Designing an antibody against a Morganellaceae DUF2622 protein

A lysine on one helix of the target, a DUF2622 domain-containing protein from Morganellaceae, sat among an asparagine, an aspartate and a tyrosine of the starting antibody's light chain. Nearby, the heavy chain gathered around a target tyrosine and the neighbouring strands. All structures and binding effects described here were predicted by computation, not measured in a laboratory.

Target sequence: MVRYMVRVELHGAESNEYEKLHESMESIGLYKTLLSDTRRPLKLPQGTYQGESNLSAKELCFKVLKVASPLSKGSPSIIACALAGDWEAWLSFADR

Starting antibody Fv: VH: EVQLVESGGGLVQPGGSLRLSCAASGFSVLDYWIHWVRQAPGKGLEWVARIHIYVAVTRYADSVKGRFTISADTSKNTAYLQMNSLRAEDTAVYYCAKQEGGLEPSGFDVWGQGTLVTVSS VL: DIQMTQSPSSLSASVGDRVTITCRASQDISNYFDNYLAWYQQKPGKAPKLLIYWASTLQSGVPSRFSGSGSGTDFTLTISSLQPEDFATYYCQQFLGLTYTFGQGTKVEIK

Co-folded model of the target and the binder:
């Protein structure tokens, strides 16, 4: 089980398409939020998701492409990166 | 020793409320999806709700949306199902279950033994 | 919601028989090579037990006589040689949607 950070950029999309993307990404185990040290939800930047998968980064990109393509007017841009132990983020709270 | 133990079932009148507990041991409820699944007497399984604390996500079946609330308390390693506005069709054995794997969608590998909720006047 | 339909509702079989149970999803529950389907066994008065997940992955401790197959909308649980302890009700379950659903169950009874 590998921890991933995934960035998706939809072409020609507005906030509605990104809201649908969040639901589709959840269906494959990728989430736009995570818990802070103070137990408040933090939101990842738009189009950025985190999760876990047994797939390689290449295989995970194919999964993401399937769910993201209907929401993009051109081929979406996708980056999947396996997280090592040394990563950090500075994020806004999701409940604002 | 991964275990889930439900409690809080009982007899309640229609329109009443009840809170079920699902005490976990052998893993942290912070790191795994916890589900509630119910089974009416003589009927099949019905998925009710799920929670993952770390990703701050809850989801509900349409049949319970607006009436039931799933939550968890990581300090007690326990998940809860708050059931309000109960109806006769909510009568069932309620199971809690742990999803296999942390975040990735999967089957439910550990189940409690269930707690009976009876909604009757 | 994604509806799951099992067939048959019940069957009678003898020890040693090959048993096949089918499950049909109302929409495609596959992505890439993954099929978002699980099979459970339940005996009276007991909690369900996971047999198979991702359509064909055998859960640890489950006998190899159980196997799962299928993709897309059509899935099959096979018991290659039925044993006395296999008389139970079997459920399929999808885990692709935001909400999950079970099939109505298939009861396997001794002949």
């Amino acid at each position: 089980m590998v921890r991933y950070m995934v960035r998706v950029e939809l072409h020609g999309a507005e906030s509605n398409e990104y809201e649908k993307l969040h639901e589709s990404m959840e269906s494959i185990g990728l989430y736009k939020t995570l818990l802070s040290d103070t137990r408040r939800p933090l939101k990842l930047p738009q189009g950025t998701y985190q999760g876990e998968s047994n797939l390689s980064a290449k295989e995970l990109c194919f999964k993401v492409l399937k769910v993201a393509s209907p929401l993009s007017k051109g081929s979406p841009s996708i980056i999947a990166c396996a997280l090592a132990g040394d990563w950090e983020a500075w994020l806004s709270f999701a409940d604002r | 020793e991964v275990q889930l133990v439900e409690s809080g079932g009982g007899l309640v009148q229609p329109g009443g409320s009840l809170r079920l507990s699902c005490a976990a041991s052998g893993f942290s409820v912070l790191d795994y999806w916890i589900h509630w699944v119910r089974q009416a007497p003589g009927k099949g399984l019905e998925w009710v709700a799920r929670i993952h604390i770390y990703v701050a996500v809850t989801r509900y079946a349409d049949s319970v949306k607006g009436r039931f609330t799933i939550s968890a308390d990581t300090s007690k390693n326990t998940a809860y199902l708050q059931m309000n506005s109960l109806r006769a069709e909510d009568t069932a054995v309620y199971y809690c279950a742990k999803q296999e794997g942390g975040l990735e969608p999967s089957g439910f590998d550990v189940w409690g033994q269930g707690t009976l909720v009876t909604v009757s006047s | 919601d994604i509806q799951m339909t099992q067939s048959p509702s019940s069957l009678s079989a003898s020890v040693g028989d090959r048993v096949t149970i089918t499950c049909r999803a109302s929409q495609d529950i596959s992505n890439y090579f993954d099929n978002y389907l699980a099979w459970y066994q339940q005996k009276p008065g007991k909690a369900p037990k996971l047999l198979i997940y991702w359509a064909s992955t055998l859960q640890s401790g489950v006998p190899s006589r159980f196997s799962g197959s299928g993709s897309g909308t059509d899935f099959t649980l096979t018991i290659s040689s039925l044993q006395p302890e296999d008389f139970a009700t079997y459920y399929c379950q999808q885990f692709l949607g935001l909400t999950y659903t079970f099939g109505q169950g298939t009861k396997v009874e001794i002949k």

Antibody residues are marked HC (heavy chain) or LC (light chain), and unmarked residues belong to the target. Numbering is sequential along each chain. Each round began from the working design, the best one so far.

Round 1. HC Ile53Pro changed a CDR-H2 residue with no lasting target contact, while HC Leu103Met replaced a CDR-H3 leucine lying against Tyr31, Gly51 and Glu52. The pair was expected to reduce affinity sharply. No reliable binding pose emerged, so there were no contacts to explain the loss.

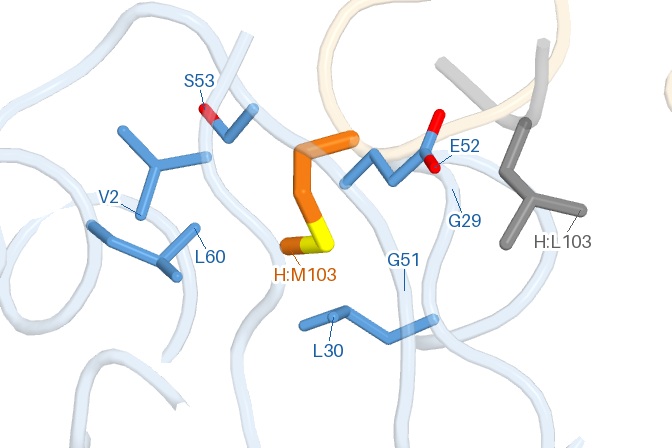
HC Leu103Met overlaid on the earlier design's pose, with the old side chain gray, the new one orange and target residues, including Gly51 and Glu52, blue. Throughout, dashed lines are the polar contacts of just the one model drawn; only those that persist from model to model count as bonds in the text.

Round 2. HC Trp33Gln replaced a ring that touched and hydrogen-bonded to Tyr31, and HC Val57Ile enlarged a residue grazing Glu26 and Tyr31. The result was a large predicted loss. The isoleucine settled against both neighbours, but the glutamine hardly reached Tyr31, suggesting that extra packing nearby could not replace the tryptophan.

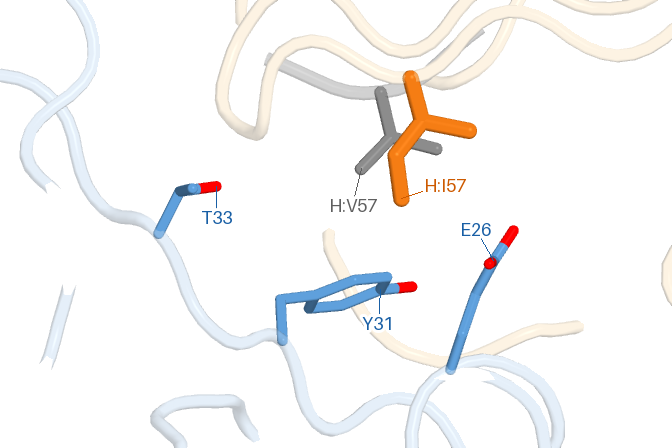
HC Val57Ile beside target Glu26, Tyr31 and Thr33.

Round 3. LC Asp34Asn altered the salt-bridge partner of Lys63, and LC Leu98Arg replaced a CDR-L3 leucine resting on Glu23 and Glu26. Together they were expected to hurt badly. The antibody could not be placed with confidence. Neutralising the aspartate was a plausible cause, though the arginine may have contributed.

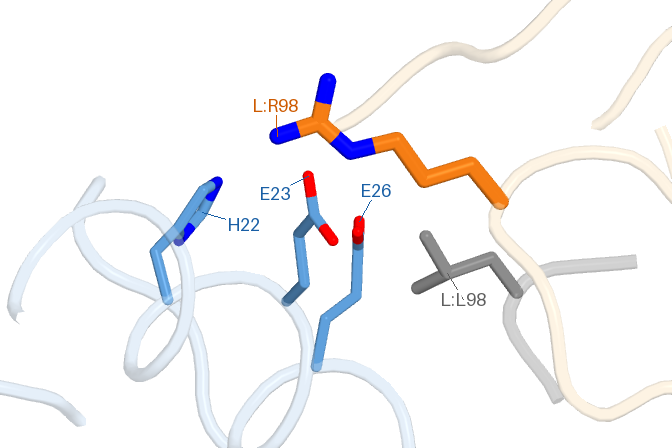
LC Leu98Arg with target His22, Glu23 and Glu26.

Round 4. HC Ile53Pro, at a position without stable contact, was paired with LC Asn31Val in CDR-L1, where the asparagine touched Lys63 and Lys66 and hydrogen-bonded to the Lys63 backbone. This was expected to enhance affinity, and both substitutions entered the working design. The valine lay against Ile28 and Lys63, while the proline brushed Leu35. LC Tyr36 also reached Ile28, and LC Leu96 gained a backbone hydrogen bond to Ser27. Better nonpolar packing may have outweighed the hydrogen bonds lost at Lys63 and Lys66.

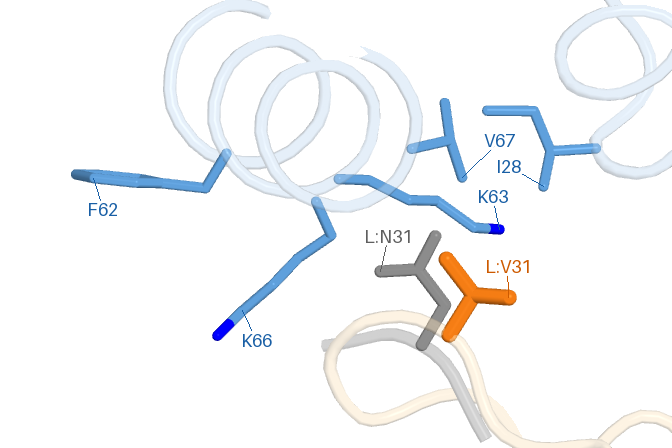
LC Asn31Val among target Ile28, Lys63 and Lys66.

Round 5. HC Ala56Val enlarged a residue touching only Pro41, and HC Leu103Met revisited the leucine on Tyr31, Gly51 and Glu52. A predicted gain followed, and both were kept. The valine added Leu34 and Leu35, probably covering that hydrophobic patch better, while the methionine retained the leucine's contacts and added a backbone hydrogen bond to Glu52. Both substitutions from round 1 were now present, so their effect apparently depended on their surroundings.

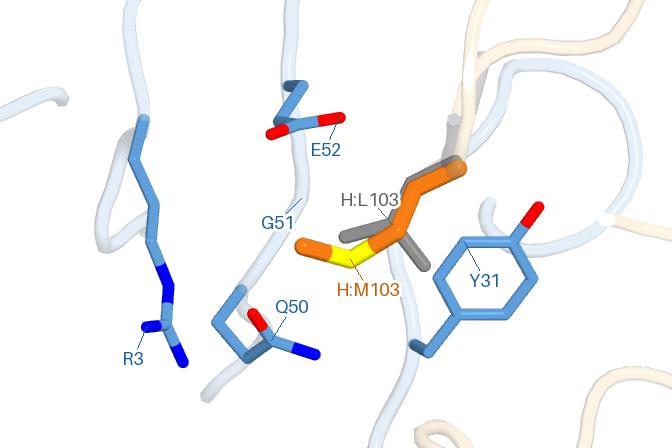
HC Leu103Met near target Tyr31, Gly51 and Glu52.

Round 6. HC Thr58Pro changed a residue with no steady partner, and HC Met103Phe replaced the methionine lying along Tyr31, Gly51 and Glu52. Predicted affinity fell steeply. The phenylalanine lost Gly51 and the Glu52 hydrogen bond, and CDR-H2 lost backbone bonds to Thr33 and Leu35. The proline, itself making no contact, may have distorted that loop, or the rigid aromatic ring may have fitted poorly.

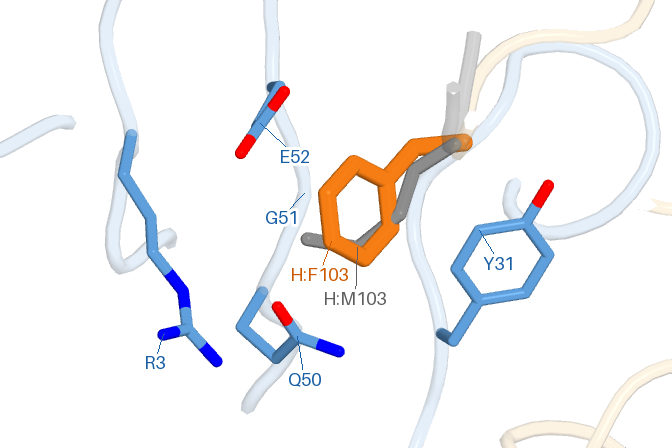
HC Met103Phe with target Arg3, Tyr31 and Glu52.

Round 7. HC Gln99Ala and LC Phe33Ile changed residues in CDR-H3 and CDR-L1, neither in steady contact with the target. The pair was expected to help and was carried forward. The isoleucine met Leu55, HC Met103 reached Arg3, and HC Glu104 formed a salt bridge with Lys63. Smaller side chains may have let the loops settle closer, though neither substitution was tested alone.

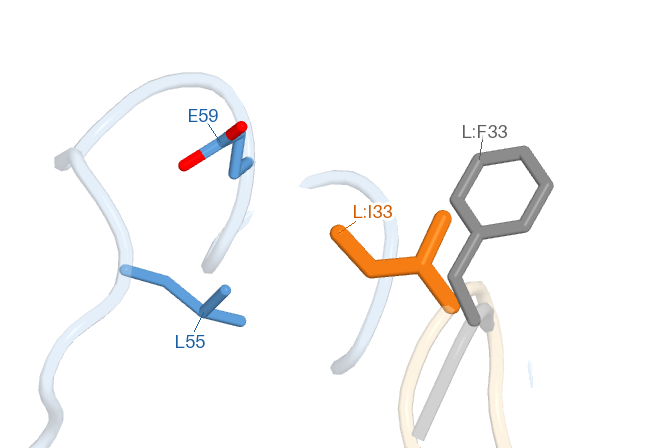
LC Phe33Ile beside target Leu55 and Glu59.

Round 8. HC Val55Ile extended a residue that touched Tyr31 and made a backbone hydrogen bond to Thr33, while HC Arg59Lys exchanged a salt-bridge partner of Glu26. These conservative substitutions brought a large predicted loss. All of those interactions persisted, so the contacts did not explain it.

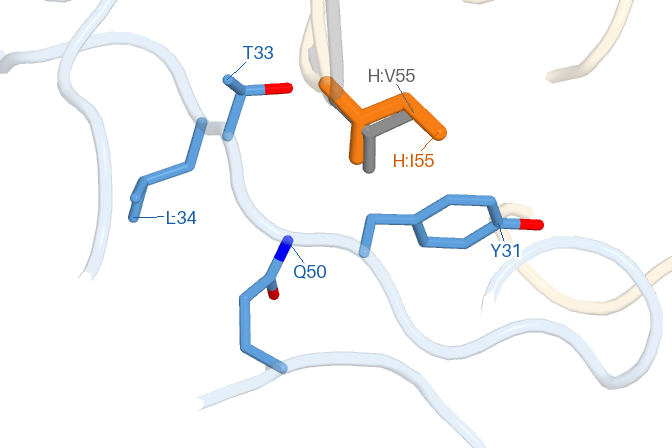
HC Val55Ile near target Tyr31, Thr33 and Leu34.

Round 9. HC Glu104Asp shortened an acid paired with Lys63, and LC Phe95Lys replaced a ring that skimmed Ser27. Affinity was expected to drop substantially. The aspartate touched Met1 and no longer bridged to Lys63, the new lysine still only skimmed Ser27, and packing on Arg3 and Gly29 was lost. The shorter acid probably lacked the necessary reach.

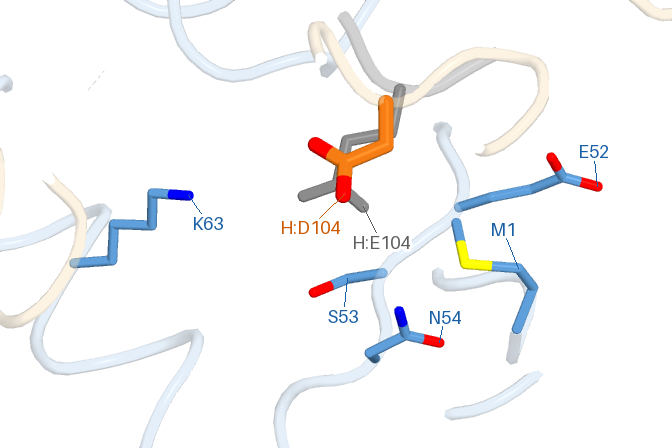
HC Glu104Asp with target Met1, Glu52 and Lys63.

Round 10. LC Tyr36Phe removed the hydroxyl from a residue that touched Ile28 and hydrogen-bonded to Lys63, and LC Phe95Leu changed the ring near Ser27. The predicted loss was large. The new phenylalanine kept the packing without the hydrogen bond, the leucine stayed marginal, and the HC Glu104 salt bridge disappeared. Lys63 thus lost polar partners from both chains, a likely cost.

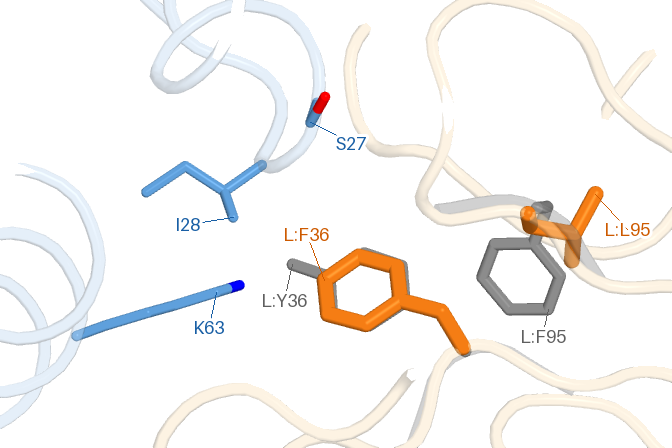
LC Tyr36Phe and LC Phe95Leu around target Ser27, Ile28 and Lys63.

Round 11. LC Tyr32Leu replaced a ring spanning Glu59, Phe62 and Lys63, and LC Gly97Ala added a methyl group to a residue grazing Ser27. This was expected to reduce affinity. The leucine kept the same neighbours, the alanine had no stable contact, and HC Met103 left Arg3. Leucine may have covered the helix less fully, or CDR-L3 may have needed glycine's flexibility.

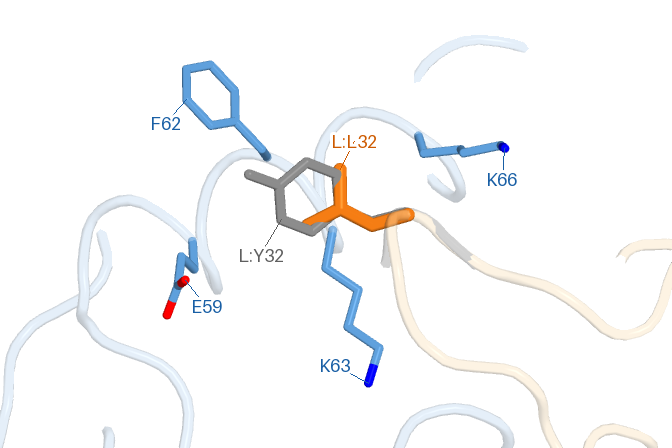
LC Tyr32Leu alongside target Glu59, Phe62 and Lys63.

Round 12. HC Met103Leu restored leucine where methionine touched Arg3, Gly51 and Glu52, and LC Val31Phe enlarged the residue on Ile28 and Lys63. The combination was expected to hurt considerably. Although the phenylalanine added Lys66 and Val67, the leucine lacked the Arg3 contact and Glu52 hydrogen bond, and HC Glu104 parted from Lys63. The added bulk apparently did not compensate.

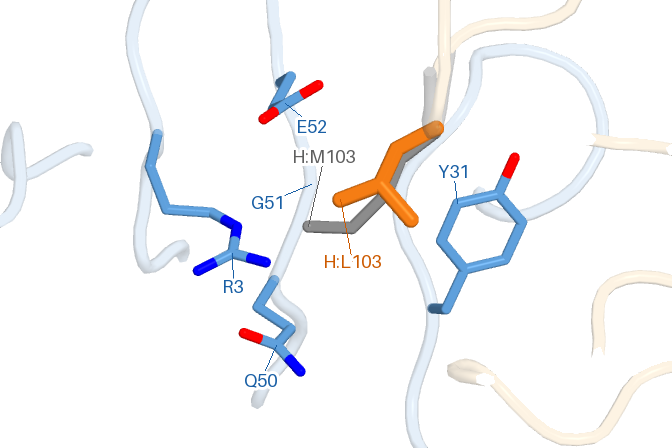
HC Met103Leu beside target Arg3, Gly51 and Glu52.

Round 13. LC Asp34Asn again removed a charge facing Lys63, this time with LC Phe95Arg at the edge of Ser27. A large predicted loss resulted, and no dependable pose was found. The parallel with round 3 pointed to the aspartate, but both rounds also introduced an arginine into CDR-L3.

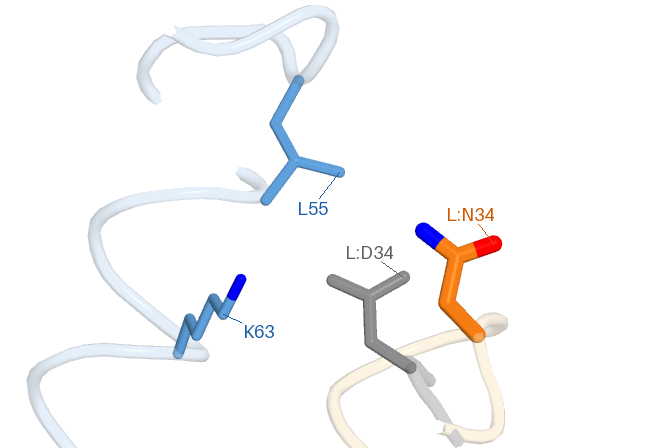
LC Asp34Asn with target Leu55 and Lys63.

Round 14. HC Tyr54Ser replaced a tyrosine that hydrogen-bonded to Arg3 and covered Leu34 and Leu35, while LC Tyr32Arg replaced the one on Glu59, Phe62 and Lys63. They were expected to reduce affinity greatly. The serine only grazed the strand, and the arginine retained just Phe62. Losing broad aromatic surfaces on both sides of the site was the likely reason.

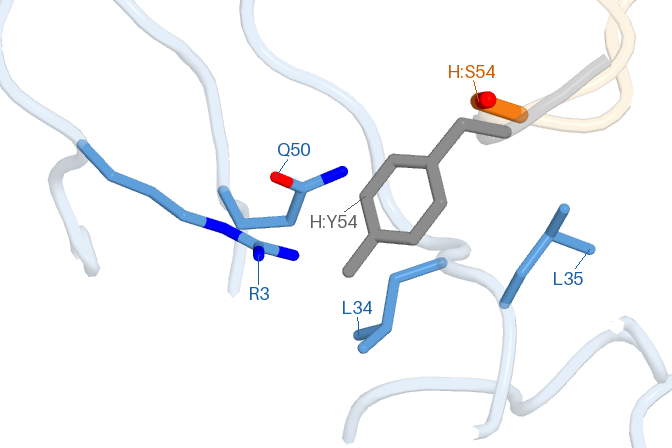
HC Tyr54Ser near target Arg3, Leu34 and Leu35.

Round 15. LC Leu96Ile changed a residue held to Ser27 by packing and a backbone hydrogen bond, and LC Leu98Phe changed the one on Glu23 and Glu26. The prediction was a heavy loss. The phenylalanine kept both glutamates, but the isoleucine disengaged and LC Ile33 left Leu55. Branching closer to the backbone may have shifted CDR-L3.

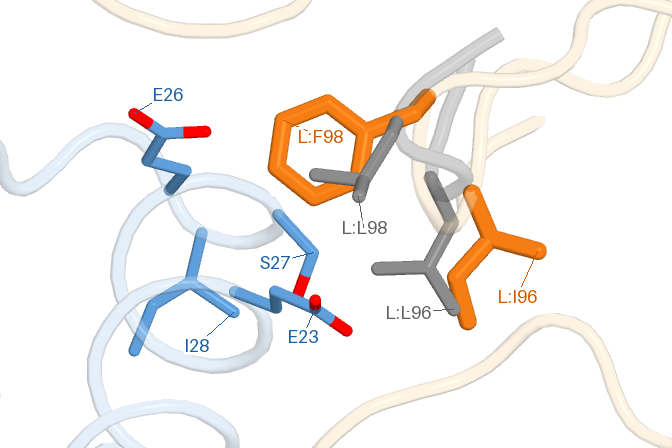
LC Leu98Phe and LC Leu96Ile with target Glu23, Glu26 and Ser27.

Round 16. HC Trp33Gly removed the side chain hydrogen-bonded to Tyr31, and HC Val55Tyr enlarged another neighbour of that residue. The pair was expected to hurt. The glycine made no contact, while the new tyrosine touched Tyr31 and Gln50, and HC Tyr54 switched its hydrogen bond from Arg3 to Gln50. The added ring may have only partly made up for the tryptophan.

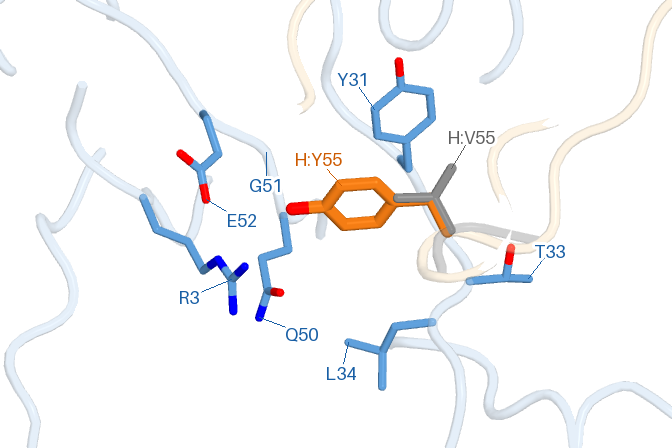
HC Val55Tyr among target Tyr31, Thr33 and Gln50.

Round 17. HC Arg50Ile replaced a salt-bridge partner of Glu26, and HC Val56Glu put an acid where valine touched Leu34, Leu35 and Pro41. Predicted affinity was much lower. The isoleucine did not engage the target, and the glutamate lost Leu34. Breaking a charge pair and placing a charge on a hydrophobic patch could each have been costly.

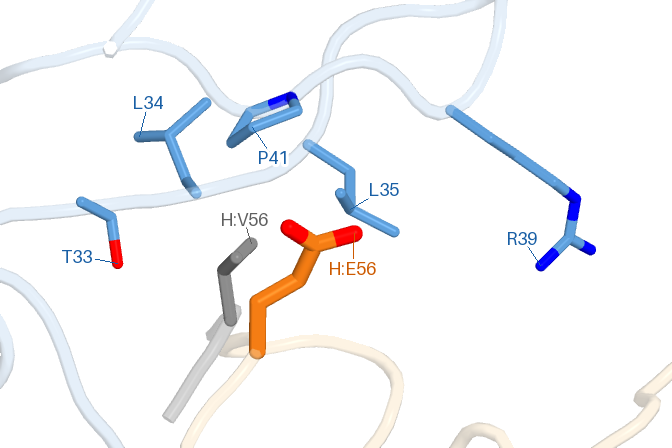
HC Val56Glu beside target Leu34, Leu35 and Pro41.

Round 18. HC Val56Ala and LC Val31Asn restored the starting residues, replacing one valine on Leu34, Leu35 and Pro41 and another on Ile28 and Lys63. The outcome was a predicted loss. The alanine kept only Pro41, and the asparagine gave up Ile28 while regaining its bond to the Lys63 backbone. Polar contacts with Lys66 also returned, suggesting that they were worth less than the valines' combined packing.

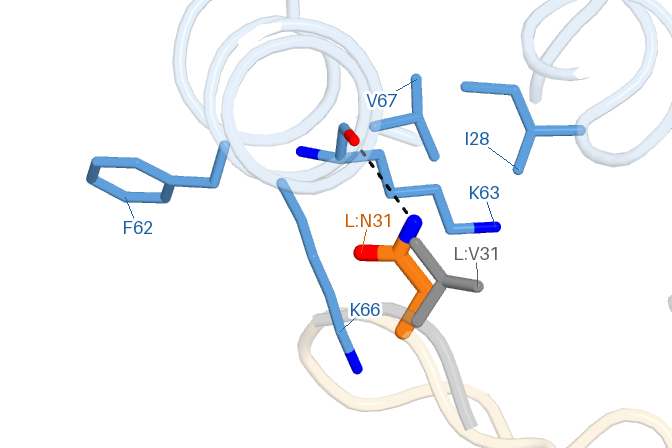
LC Val31Asn near target Ile28, Lys63 and Lys66.

The best design overall was the working design from round 7, with a confidently modelled interface and a large predicted gain over the start. It carried HC Ile53Pro, HC Ala56Val, HC Gln99Ala, HC Leu103Met, LC Asn31Val and LC Phe33Ile.

Final sequence: VH: EVQLVESGGGLVQPGGSLRLSCAASGFSVLDYWIHWVRQAPGKGLEWVARIHPYVVVTRYADSVKGRFTISADTSKNTAYLQMNSLRAEDTAVYYCAKAEGGMEPSGFDVWGQGTLVTVSS VL: DIQMTQSPSSLSASVGDRVTITCRASQDISVYIDNYLAWYQQKPGKAPKLLIYWASTLQSGVPSRFSGSGSGTDFTLTISSLQPEDFATYYCQQFLGLTYTFGQGTKVEIK

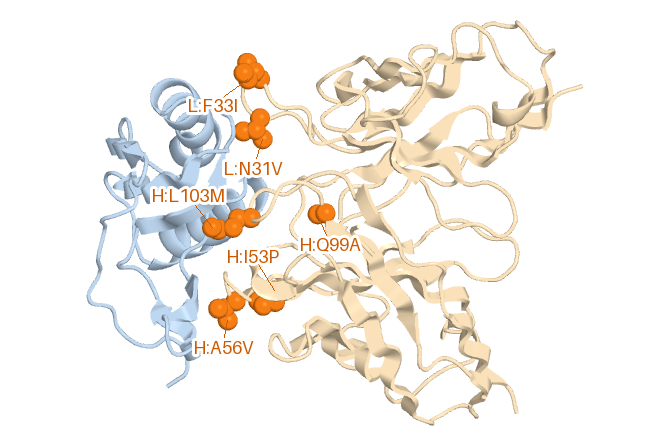
The final complex, with the target pale blue, the antibody pale orange and side chains that differ from the start as orange spheres.

For this target, the predictions favoured a binder that surrounds Lys63 with polar partners: the acid of LC Asp34, the longer acid of HC Glu104 and the hydroxyl of LC Tyr36. They also favoured HC Arg50 and HC Arg59 opposite Glu26. Aromatic side chains supplied broad contact, with HC Trp33 on Tyr31, HC Tyr54 across Arg3, Leu34 and Leu35, and LC Tyr32 along the helix at Phe62.

Around those anchors, the preferred side chains were nonpolar and moderate in size: HC Val56 on the patch beside Pro41, LC Val31 on Ile28, LC Ile33 on Leu55, and a flexible HC Met103 between Arg3 and Glu52. LC Leu96 and LC Leu98 covered the helix bearing Glu26 and Ser27.

The predictions argued against shrinking the aromatic anchors, weakening the charge pairs, adding positive charge to CDR-L3 or trading the moderate side chains for rings. Because substitutions always came in pairs, each preference for a single position remains an inference.